# Editing an antibody Fv against ribosome maturation factor RimM

The starting design was an antibody Fv that sat across a loop and neighbouring strands of ribosome maturation factor RimM from a Gammaproteobacteria bacterium. All structures were computed, so every effect on binding is a prediction rather than a measurement.

Target sequence: MSYDNHIIVGKILTTHGIKGWFTIGSYTSNPSDIFKYNLKILINNNLKELLVTDHNLMPKKIIMKVDGVDTIESCEEYVSLDLYVARDDLPEVQTDEYYWDDLIGRSVFNDDNLLLGAVDSLFTSGDNDILVIKNNNKRREILIPFLKTNIITIEDNKIIVRWNDEI

Starting design: VH: QVQLQESGPGLVAPSQSLSITCTVSGFSLTSYAVNWVRQPPGKGLEWLGMIMRSGGALYNSALKSRLSISKDNSKSQVFLKMNSLHTDDTARYYCARNFPFGFDYWGQGTTLTVSS VL: DIVLTQSPASLSASVGETVTITCRASGNIDDAIAWYQQKQGKSPQLLVYYANKLADGVPSRFSGSGSGTQYSLKINSLQPDDFGSYYCQHLYDLPWTFGGGTKLEIK

Predicted complex (target, then binder):
Amino acid sequence: MSYDNHIIVGKILTTHGIKGWFTIGSYTSNPSDIFKYNLKILINNNLKELLVTDHNLMPKKIIMKVDGVDTIESCEEYVSLDLYVARDDLPEVQTDEYYWDDLIGRSVFNDDNLLLGAVDSLFTSGDNDILVIKNNNKRREILIPFLKTNIITIEDNKIIVRWNDEI
Amino acid sequence: QVQLQESGPGLVAPSQSLSITCTVSGFSLTSYAVNWVRQPPGKGLEWLGMIMRSGGALYNSALKSRLSISKDNSKSQVFLKMNSLHTDDTARYYCARNFPFGFDYWGQGTTLTVSS
Amino acid sequence: DIVLTQSPASLSASVGETVTITCRASGNIDDAIAWYQQKQGKSPQLLVYYANKLADGVPSRFSGSGSGTQYSLKINSLQPDDFGSYYCQHLYDLPWTFGGGTKLEIK
């Protein structure tokens, strides 16, 4: 969910140490691209600019340093907050490229017309972005690599995937 | 050329079971799902279920406890079984090929009458 | 279950007229809708799939339109062969239900 002229590009997941470092999730196609932008957080219905002074791409996680956050108590108030970017700060999207925020919420069908659920989130695994699909039964998620071999078409309101799964 | 053809018993007594076979040609059951639809005399259409390309079956929840759909890919056959028949199950039964957001080929249908 | 309310239930029209049949869904179906023609004693035949795409061999005087919960089938310049019953069907979430049908009769 985003404000009219902002989109969500990531999430603060956990603290990393006690000196204002955080583990984050990036929703950008190249996870490091998130650091090209002026990141904001939503606190008390106000967007606040996040002063990111450093970051590191580690094999299993991405960490960033936020200036002005020096205690574990102050770091913990940031956990679980979404990372926002003004839409005007984003580069123009090519016709075959999608920002993850634009995909979240779309209905997903397989090639038998079966509604699999809706895009809940995306993450990166190895060289591939992964669609996380949640259905009406939240006990099971469907993970679909975001590859041309799996994606038949992407429409404004739906995604059609090549996916054989017994339900 | 794509064809589907249903064959069934025609007349069955209440409380008995139904078995209808859909024989397909011109396409592979590993490439297309197949749907079952029925139409009572003078009434509209009711979707019963689908056998997916993978072999899994999905059912209309209103009938799920009485239905079984299966297939034999090598024989190009899809099977509909329905238990505990009622007179309300009297209808024409169709199989139809799955197509993106529609059913593009239908069999001629076979009539089932449930009567004592 | 998503319910499709199809209207009108019956319609009388003359050859050469233009008619519109509507299908209203009780919830959003994201263009997952098909239209079928059924002549008396025959199987349904696909006219329109994916809300607005014509099936192979269907004349261009047929057209589908709509979005969300409101969809229509339009038949321009009716021909004698167009009289029969018409059904909409959603293919969104299960079960995949049909509309109640529209009987199109010659006036």

Binder residues carry H: (heavy chain) or L: (light chain), and target residues have no prefix. Numbering runs sequentially along each chain and follows no antibody scheme.

The heavy chain held the polar part of the loop. H:Arg53 formed salt bridges with Asp111 and Asp112, H:Asn98 hydrogen-bonded to Asn113 and the Asp112 backbone, and H:Phe101 lay against Phe109, Asn113, Lys158 and Ile160. Nearby, H:Leu58 and L:Leu94 covered Leu114, while L:Tyr92 rested on Phe109 and Leu115. Each step was made on, and compared with, the best design so far, called the reference.

## Step 1. H: arginine 53 to lysine and H: asparagine 98 to arginine

This pair ranked far worse than the starting design and was discarded. The variant could not be placed reliably, leaving its contacts unknown. Lysine keeps the charge but may bridge two aspartates less well than arginine, and a long side chain at H:98 may crowd the loop.

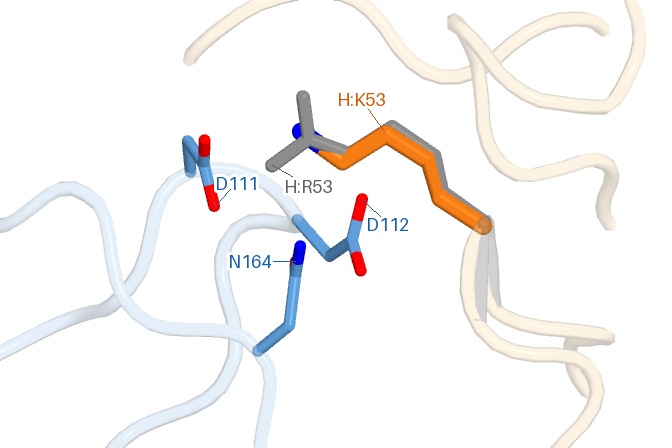
H: arginine 53 to lysine, overlaid on the reference pose near Asp111, Asp112 and Asn164, with the old side chain gray, the new orange and target residues blue. Only one of the repeated predictions is pictured each time, with dashes for its possible hydrogen bonds; the text follows the consensus of the predictions, so the two can differ.

## Step 2. H: asparagine 98 to leucine and H: proline 100 to glutamate

These edits were expected to hurt and were dropped. H:Leu98 touched Asp112 and Asn113 but lacked asparagine's hydrogen bonds. Although H:Glu100 gained a backbone bond to Asn113, H:Phe99 and H:Phe101 lost theirs, suggesting a poorer polar fit overall.

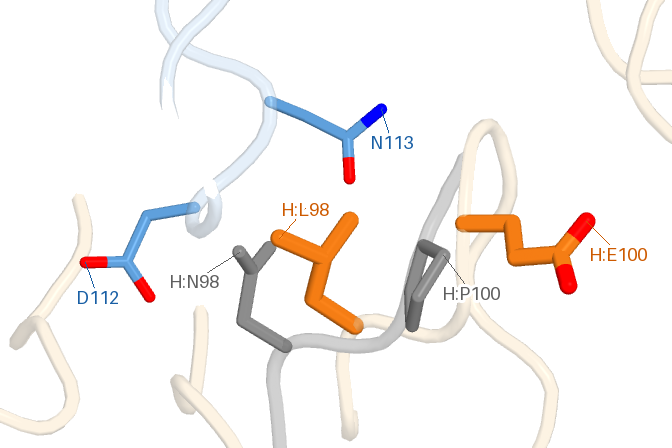
H: asparagine 98 to leucine and H: proline 100 to glutamate, beside Asp112 and Asn113.

## Step 3. H: phenylalanine 101 to tryptophan and L: leucine 94 to tryptophan

The double tryptophan variant ranked better and became the reference. H:Trp101 retained phenylalanine's packing partners, though not its backbone bond to Asn113. L:Trp94 kept Leu114 and reached Lys138 through packing and a backbone hydrogen bond. The larger rings plausibly offset the polar contacts lost around the loop, but neither edit was tested alone.

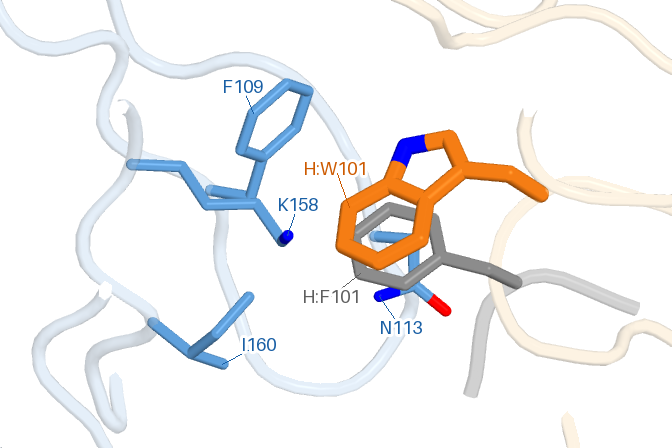
H: phenylalanine 101 to tryptophan, among Phe109, Asn113, Lys158 and Ile160.

## Step 4. H: arginine 53 to leucine and H: tryptophan 101 to phenylalanine

The result ranked far worse, so the reference stood. H:Leu53 still touched both aspartates but could form no salt bridge, and H:Phe101 reached only Phe109 and Lys158. Placing a hydrocarbon against acidic groups probably compounded the loss of ring surface.

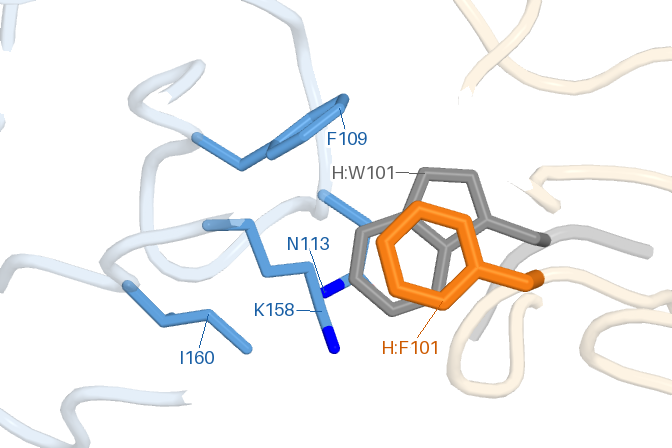
H: tryptophan 101 to phenylalanine, with Phe109, Asn113, Lys158 and Ile160.

## Step 5. H: methionine 52 to glutamine and H: leucine 58 to valine

Together these edits were expected to help, and both were carried forward. Where methionine had only rested on Asp112, H:Gln52 also touched Leu114 and hydrogen-bonded to Asn110. H:Val58 preserved the Leu114 contact, and H:Arg53 regained its salt bridge with Asp111. An amide appeared to suit this polar edge, although valine may have contributed.

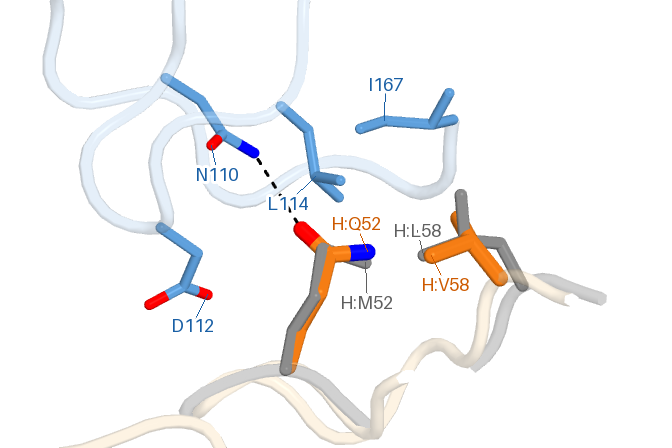
H: methionine 52 to glutamine and H: leucine 58 to valine, near Asn110, Asp112 and Leu114.

## Step 6. H: tryptophan 101 to valine, L: alanine 32 to tyrosine and L: tryptophan 94 to leucine

This combination ranked far worse and was set aside. H:Val101 merely grazed Asn113, and L:Leu94 kept Leu114 but lost Lys138 and Ile167. L:Tyr32 reached Phe109 and Lys158, which alanine had not, but apparently could not make up for both tryptophans.

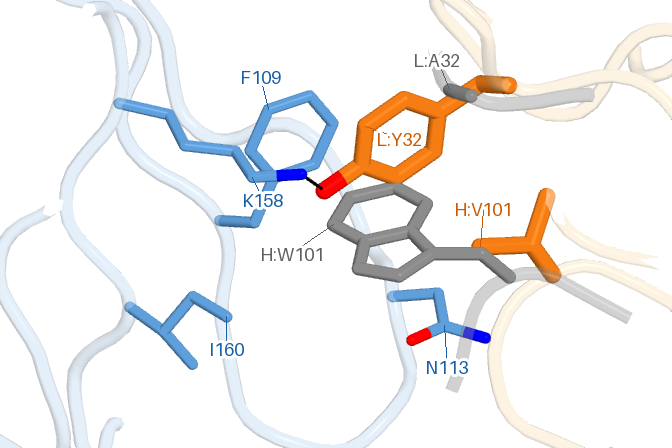
H: tryptophan 101 to valine and L: alanine 32 to tyrosine, near Phe109, Asn113 and Lys158.

## Step 7. H: threonine 30 to serine and L: alanine 32 to tyrosine

The variant ranked about level with the reference, which was retained. Neither residue at H:30 engaged the target steadily. L:Tyr32 again met Phe109 and Lys158, while hydrogen bonds elsewhere were both gained and lost, perhaps cancelling any benefit.

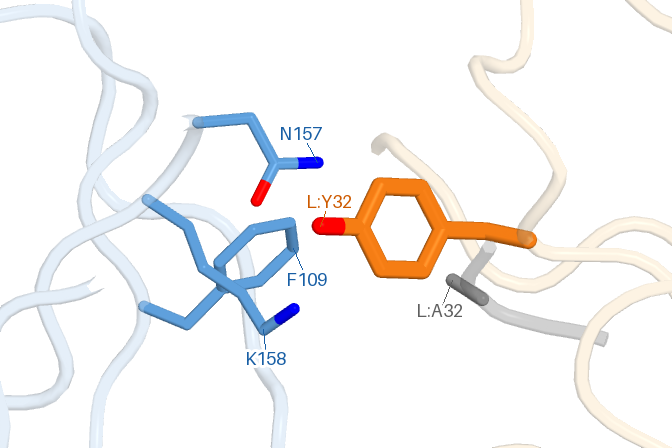
L: alanine 32 to tyrosine, beside Phe109, Asn157 and Lys158.

## Step 8. H: glutamine 52 to leucine and H: tryptophan 101 to glycine

These edits were expected to hurt greatly and were not kept. H:Leu52 preserved the packing but lost the bond to Asn110, and H:Gly101 offered only a backbone bond to Asn113. Removing the ring probably left Phe109 and Ile160 poorly covered.

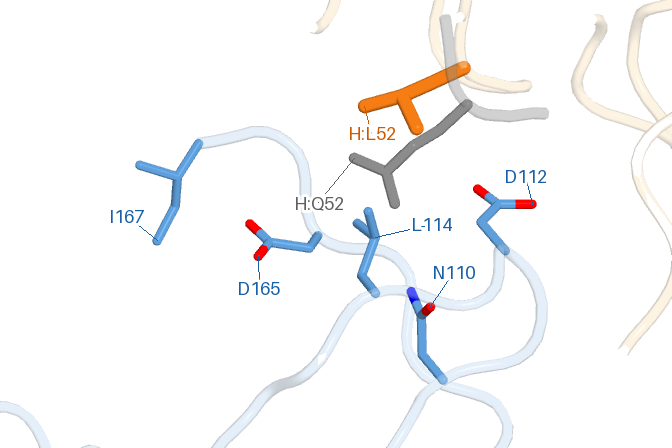
H: glutamine 52 to leucine, near Asn110, Asp112 and Leu114.

## Step 9. L: isoleucine 29 to arginine and L: tyrosine 92 to valine

Ranking far worse, this pair was rejected. No dependable pose emerged. Valine may have been too short to replace tyrosine against Ser107, Phe109 and Leu115. L:Ile29 had scarcely touched Lys158, but arginine there might have disturbed the antibody's own loop.

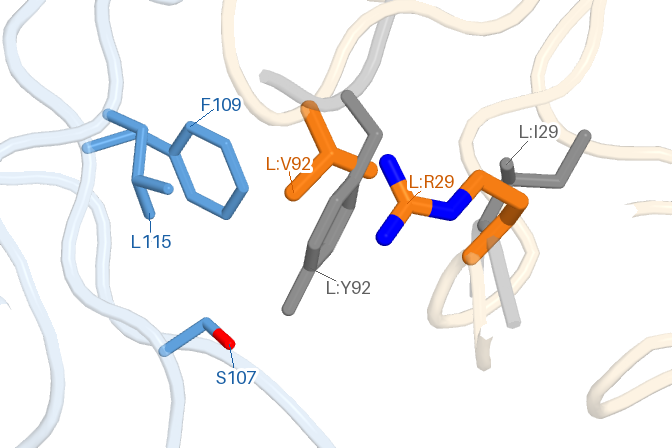
L: isoleucine 29 to arginine and L: tyrosine 92 to valine, with Ser107, Phe109 and Leu115.

## Step 10. L: alanine 32 to tyrosine, L: alanine 51 to leucine and L: tyrosine 92 to phenylalanine

The three edits ranked better and entered the reference together. L:Tyr32 added packing against Phe109 and Lys158, while L:Phe92 kept Phe109 and Leu115 but gave up Ser107. The tyrosine hydroxyl at L:92 thus seemed dispensable. L:Leu51, like alanine, made no lasting target contact. Since L:Tyr32 had also appeared in the neutral step 7, the contacts did not fully explain the gain.

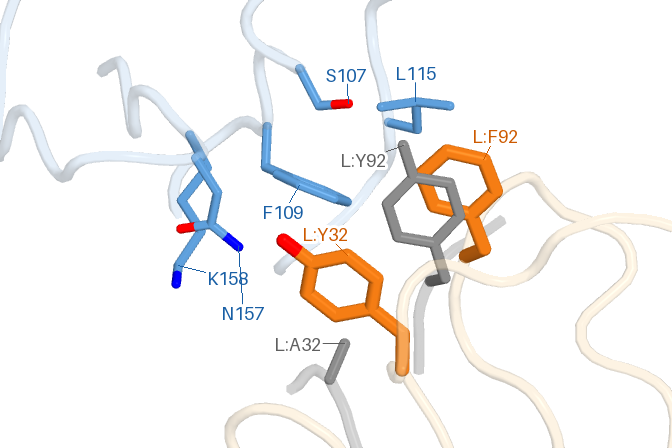
L: alanine 32 to tyrosine and L: tyrosine 92 to phenylalanine, around Phe109, Leu115 and Lys158.

## Step 11. H: glutamine 52 to histidine and H: arginine 53 to tyrosine

This variant ranked far worse and was abandoned. Its placement was uncertain, but tyrosine could not have reproduced arginine's salt bridges with Asp111 and Asp112, and histidine may have missed glutamine's bond to Asn110.

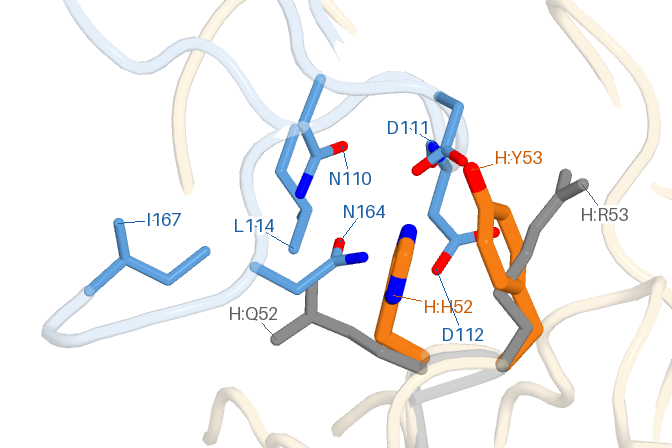
H: glutamine 52 to histidine and H: arginine 53 to tyrosine, overlaid on the reference pose near Asn110, Asp111 and Asp112.

## Step 12. H: serine 54 to glutamate and H: tryptophan 101 to glutamate

The two glutamates were expected to hurt severely, and neither was adopted. No reliable complex was obtained. H:Ser54 had touched Asn164, in an acidic region that might repel glutamate, while H:Glu101 put a charge where a ring had covered Phe109.

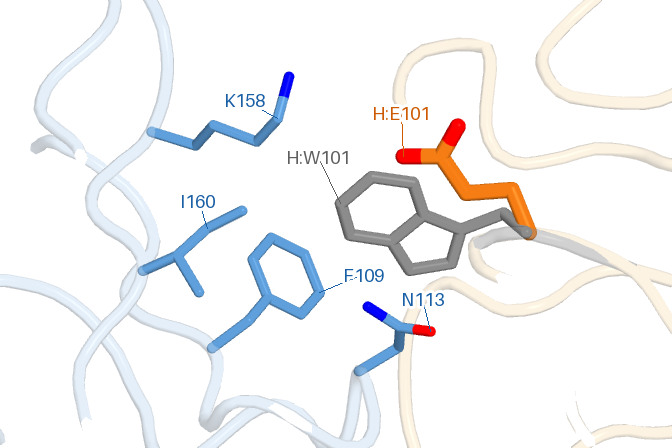
H: tryptophan 101 to glutamate, overlaid on the reference pose near Phe109, Asn113, Lys158 and Ile160.

## Step 13. H: glutamine 52 to lysine, L: aspartate 30 to asparagine and L: tyrosine 32 to alanine

The reference held, as this set ranked far worse. H:Lys52 traded the Asn110 bond for one to the Asp165 backbone, and L:Ala32 lost Phe109 and Lys158. L:Asn30 hydrogen-bonded to Ser107, which aspartate had only brushed, but this was apparently too little compensation.

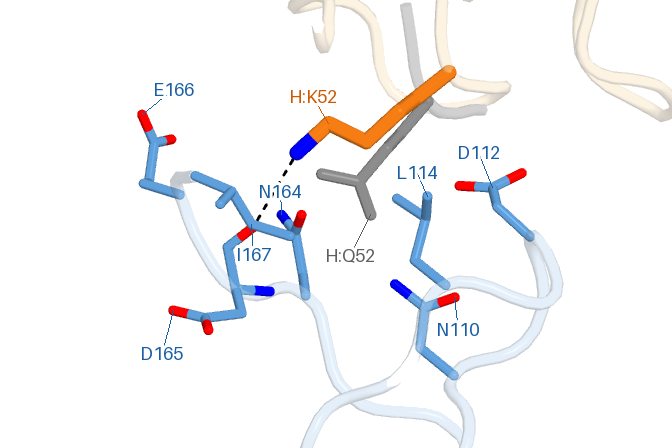
H: glutamine 52 to lysine, near Asn110, Asp112, Leu114 and Asp165.

## Step 14. H: valine 58 to glutamate, H: phenylalanine 99 to tyrosine and L: tyrosine 50 to phenylalanine

Expected to hurt substantially, these edits were left out. H:Glu58 kept Leu114 but lost Ile167 and brought its charge close to Asp165, a likely repulsion. L:Phe50 lacked the hydroxyl needed for the hydrogen bond to Lys158. Either ring at H:99 hardly touched Asn113.

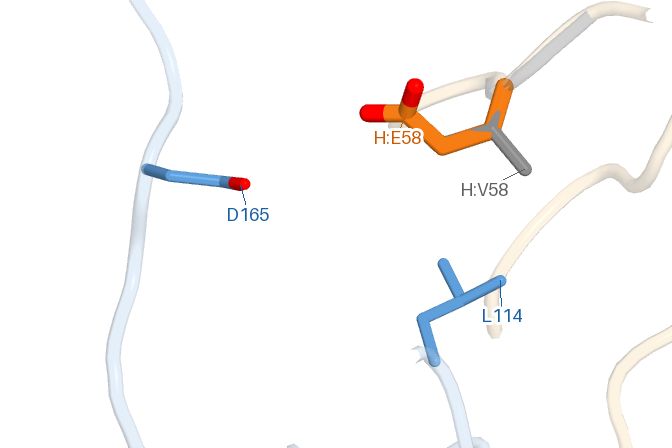
H: valine 58 to glutamate near Leu114 and Asp165, with the reference binder overlaid on the new pose.

## Step 15. H: arginine 53 to tryptophan and L: phenylalanine 92 to isoleucine

This pair ranked far worse and went no further. Without a trustworthy pose, the cause could only be inferred: the edits removed both the charge facing Asp111 and Asp112 and the flat ring against Phe109 and Leu115.

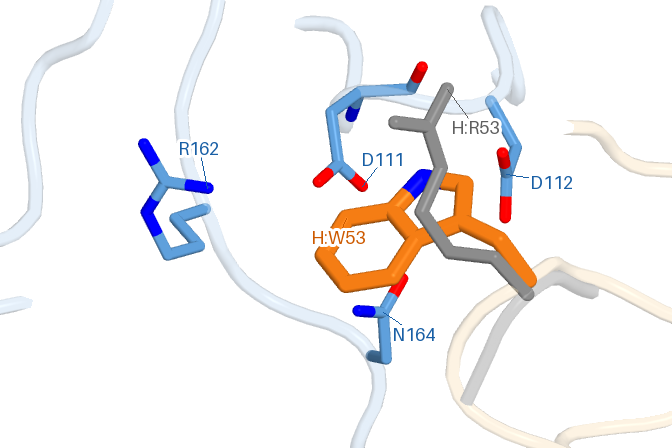
H: arginine 53 to tryptophan, overlaid on the reference pose near Asp111, Asp112, Arg162 and Asn164.

## Step 16. H: glutamine 52 to lysine, H: arginine 53 to threonine and H: asparagine 98 to leucine

The combination was expected to hurt badly, leaving the reference unchanged. Its position on the target was unresolved. All three original residues had made polar contacts along Asn110 to Asn113, so replacing them probably dismantled much of that network.

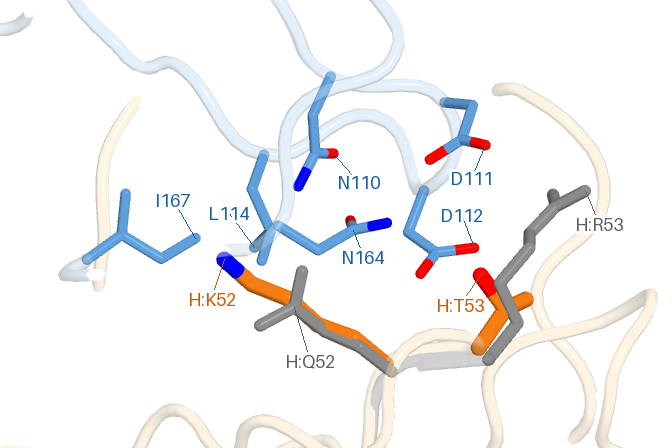
H: glutamine 52 to lysine and H: arginine 53 to threonine, overlaid on the reference pose near Asn110, Asp111 and Asp112.

## The resulting design and the target's preferences

The best design came from step 10, retained the edits of steps 3 and 5, and ranked far better than the start, with a confidently predicted interface.

Final design: VH: QVQLQESGPGLVAPSQSLSITCTVSGFSLTSYAVNWVRQPPGKGLEWLGMIQRSGGAVYNSALKSRLSISKDNSKSQVFLKMNSLHTDDTARYYCARNFPWGFDYWGQGTTLTVSS VL: DIVLTQSPASLSASVGETVTITCRASGNIDDYIAWYQQKQGKSPQLLVYYLNKLADGVPSRFSGSGSGTQYSLKINSLQPDDFGSYYCQHLFDWPWTFGGGTKLEIK

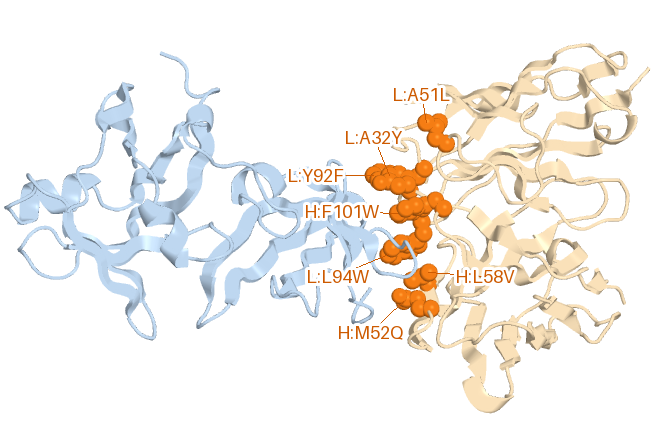
The final complex, with RimM pale blue, the binder pale orange and side chains that differ from the start as orange spheres.

Because edits came in groups, preferences at single positions remained inferences. Along the loop from Asn110 to Asn113, the predictions favored polar partners: arginine at H:53 for the aspartates, glutamine at H:52 for Asn110 and asparagine at H:98 for Asn113. Around Phe109 they favored aromatic cover from tryptophan at H:101 and phenylalanine or tyrosine at L:92, with tyrosine accommodated at L:32. Near Leu114 they favored tryptophan at L:94 and a compact hydrophobic residue at H:58, and beside Lys158 a hydrogen-bonding tyrosine at L:50.

The predictions disfavored every variant that replaced H:Arg53, even with lysine. They also argued against non-aromatic residues at H:101 or L:92, leucine or arginine at H:98, and added negative charge near Asp165.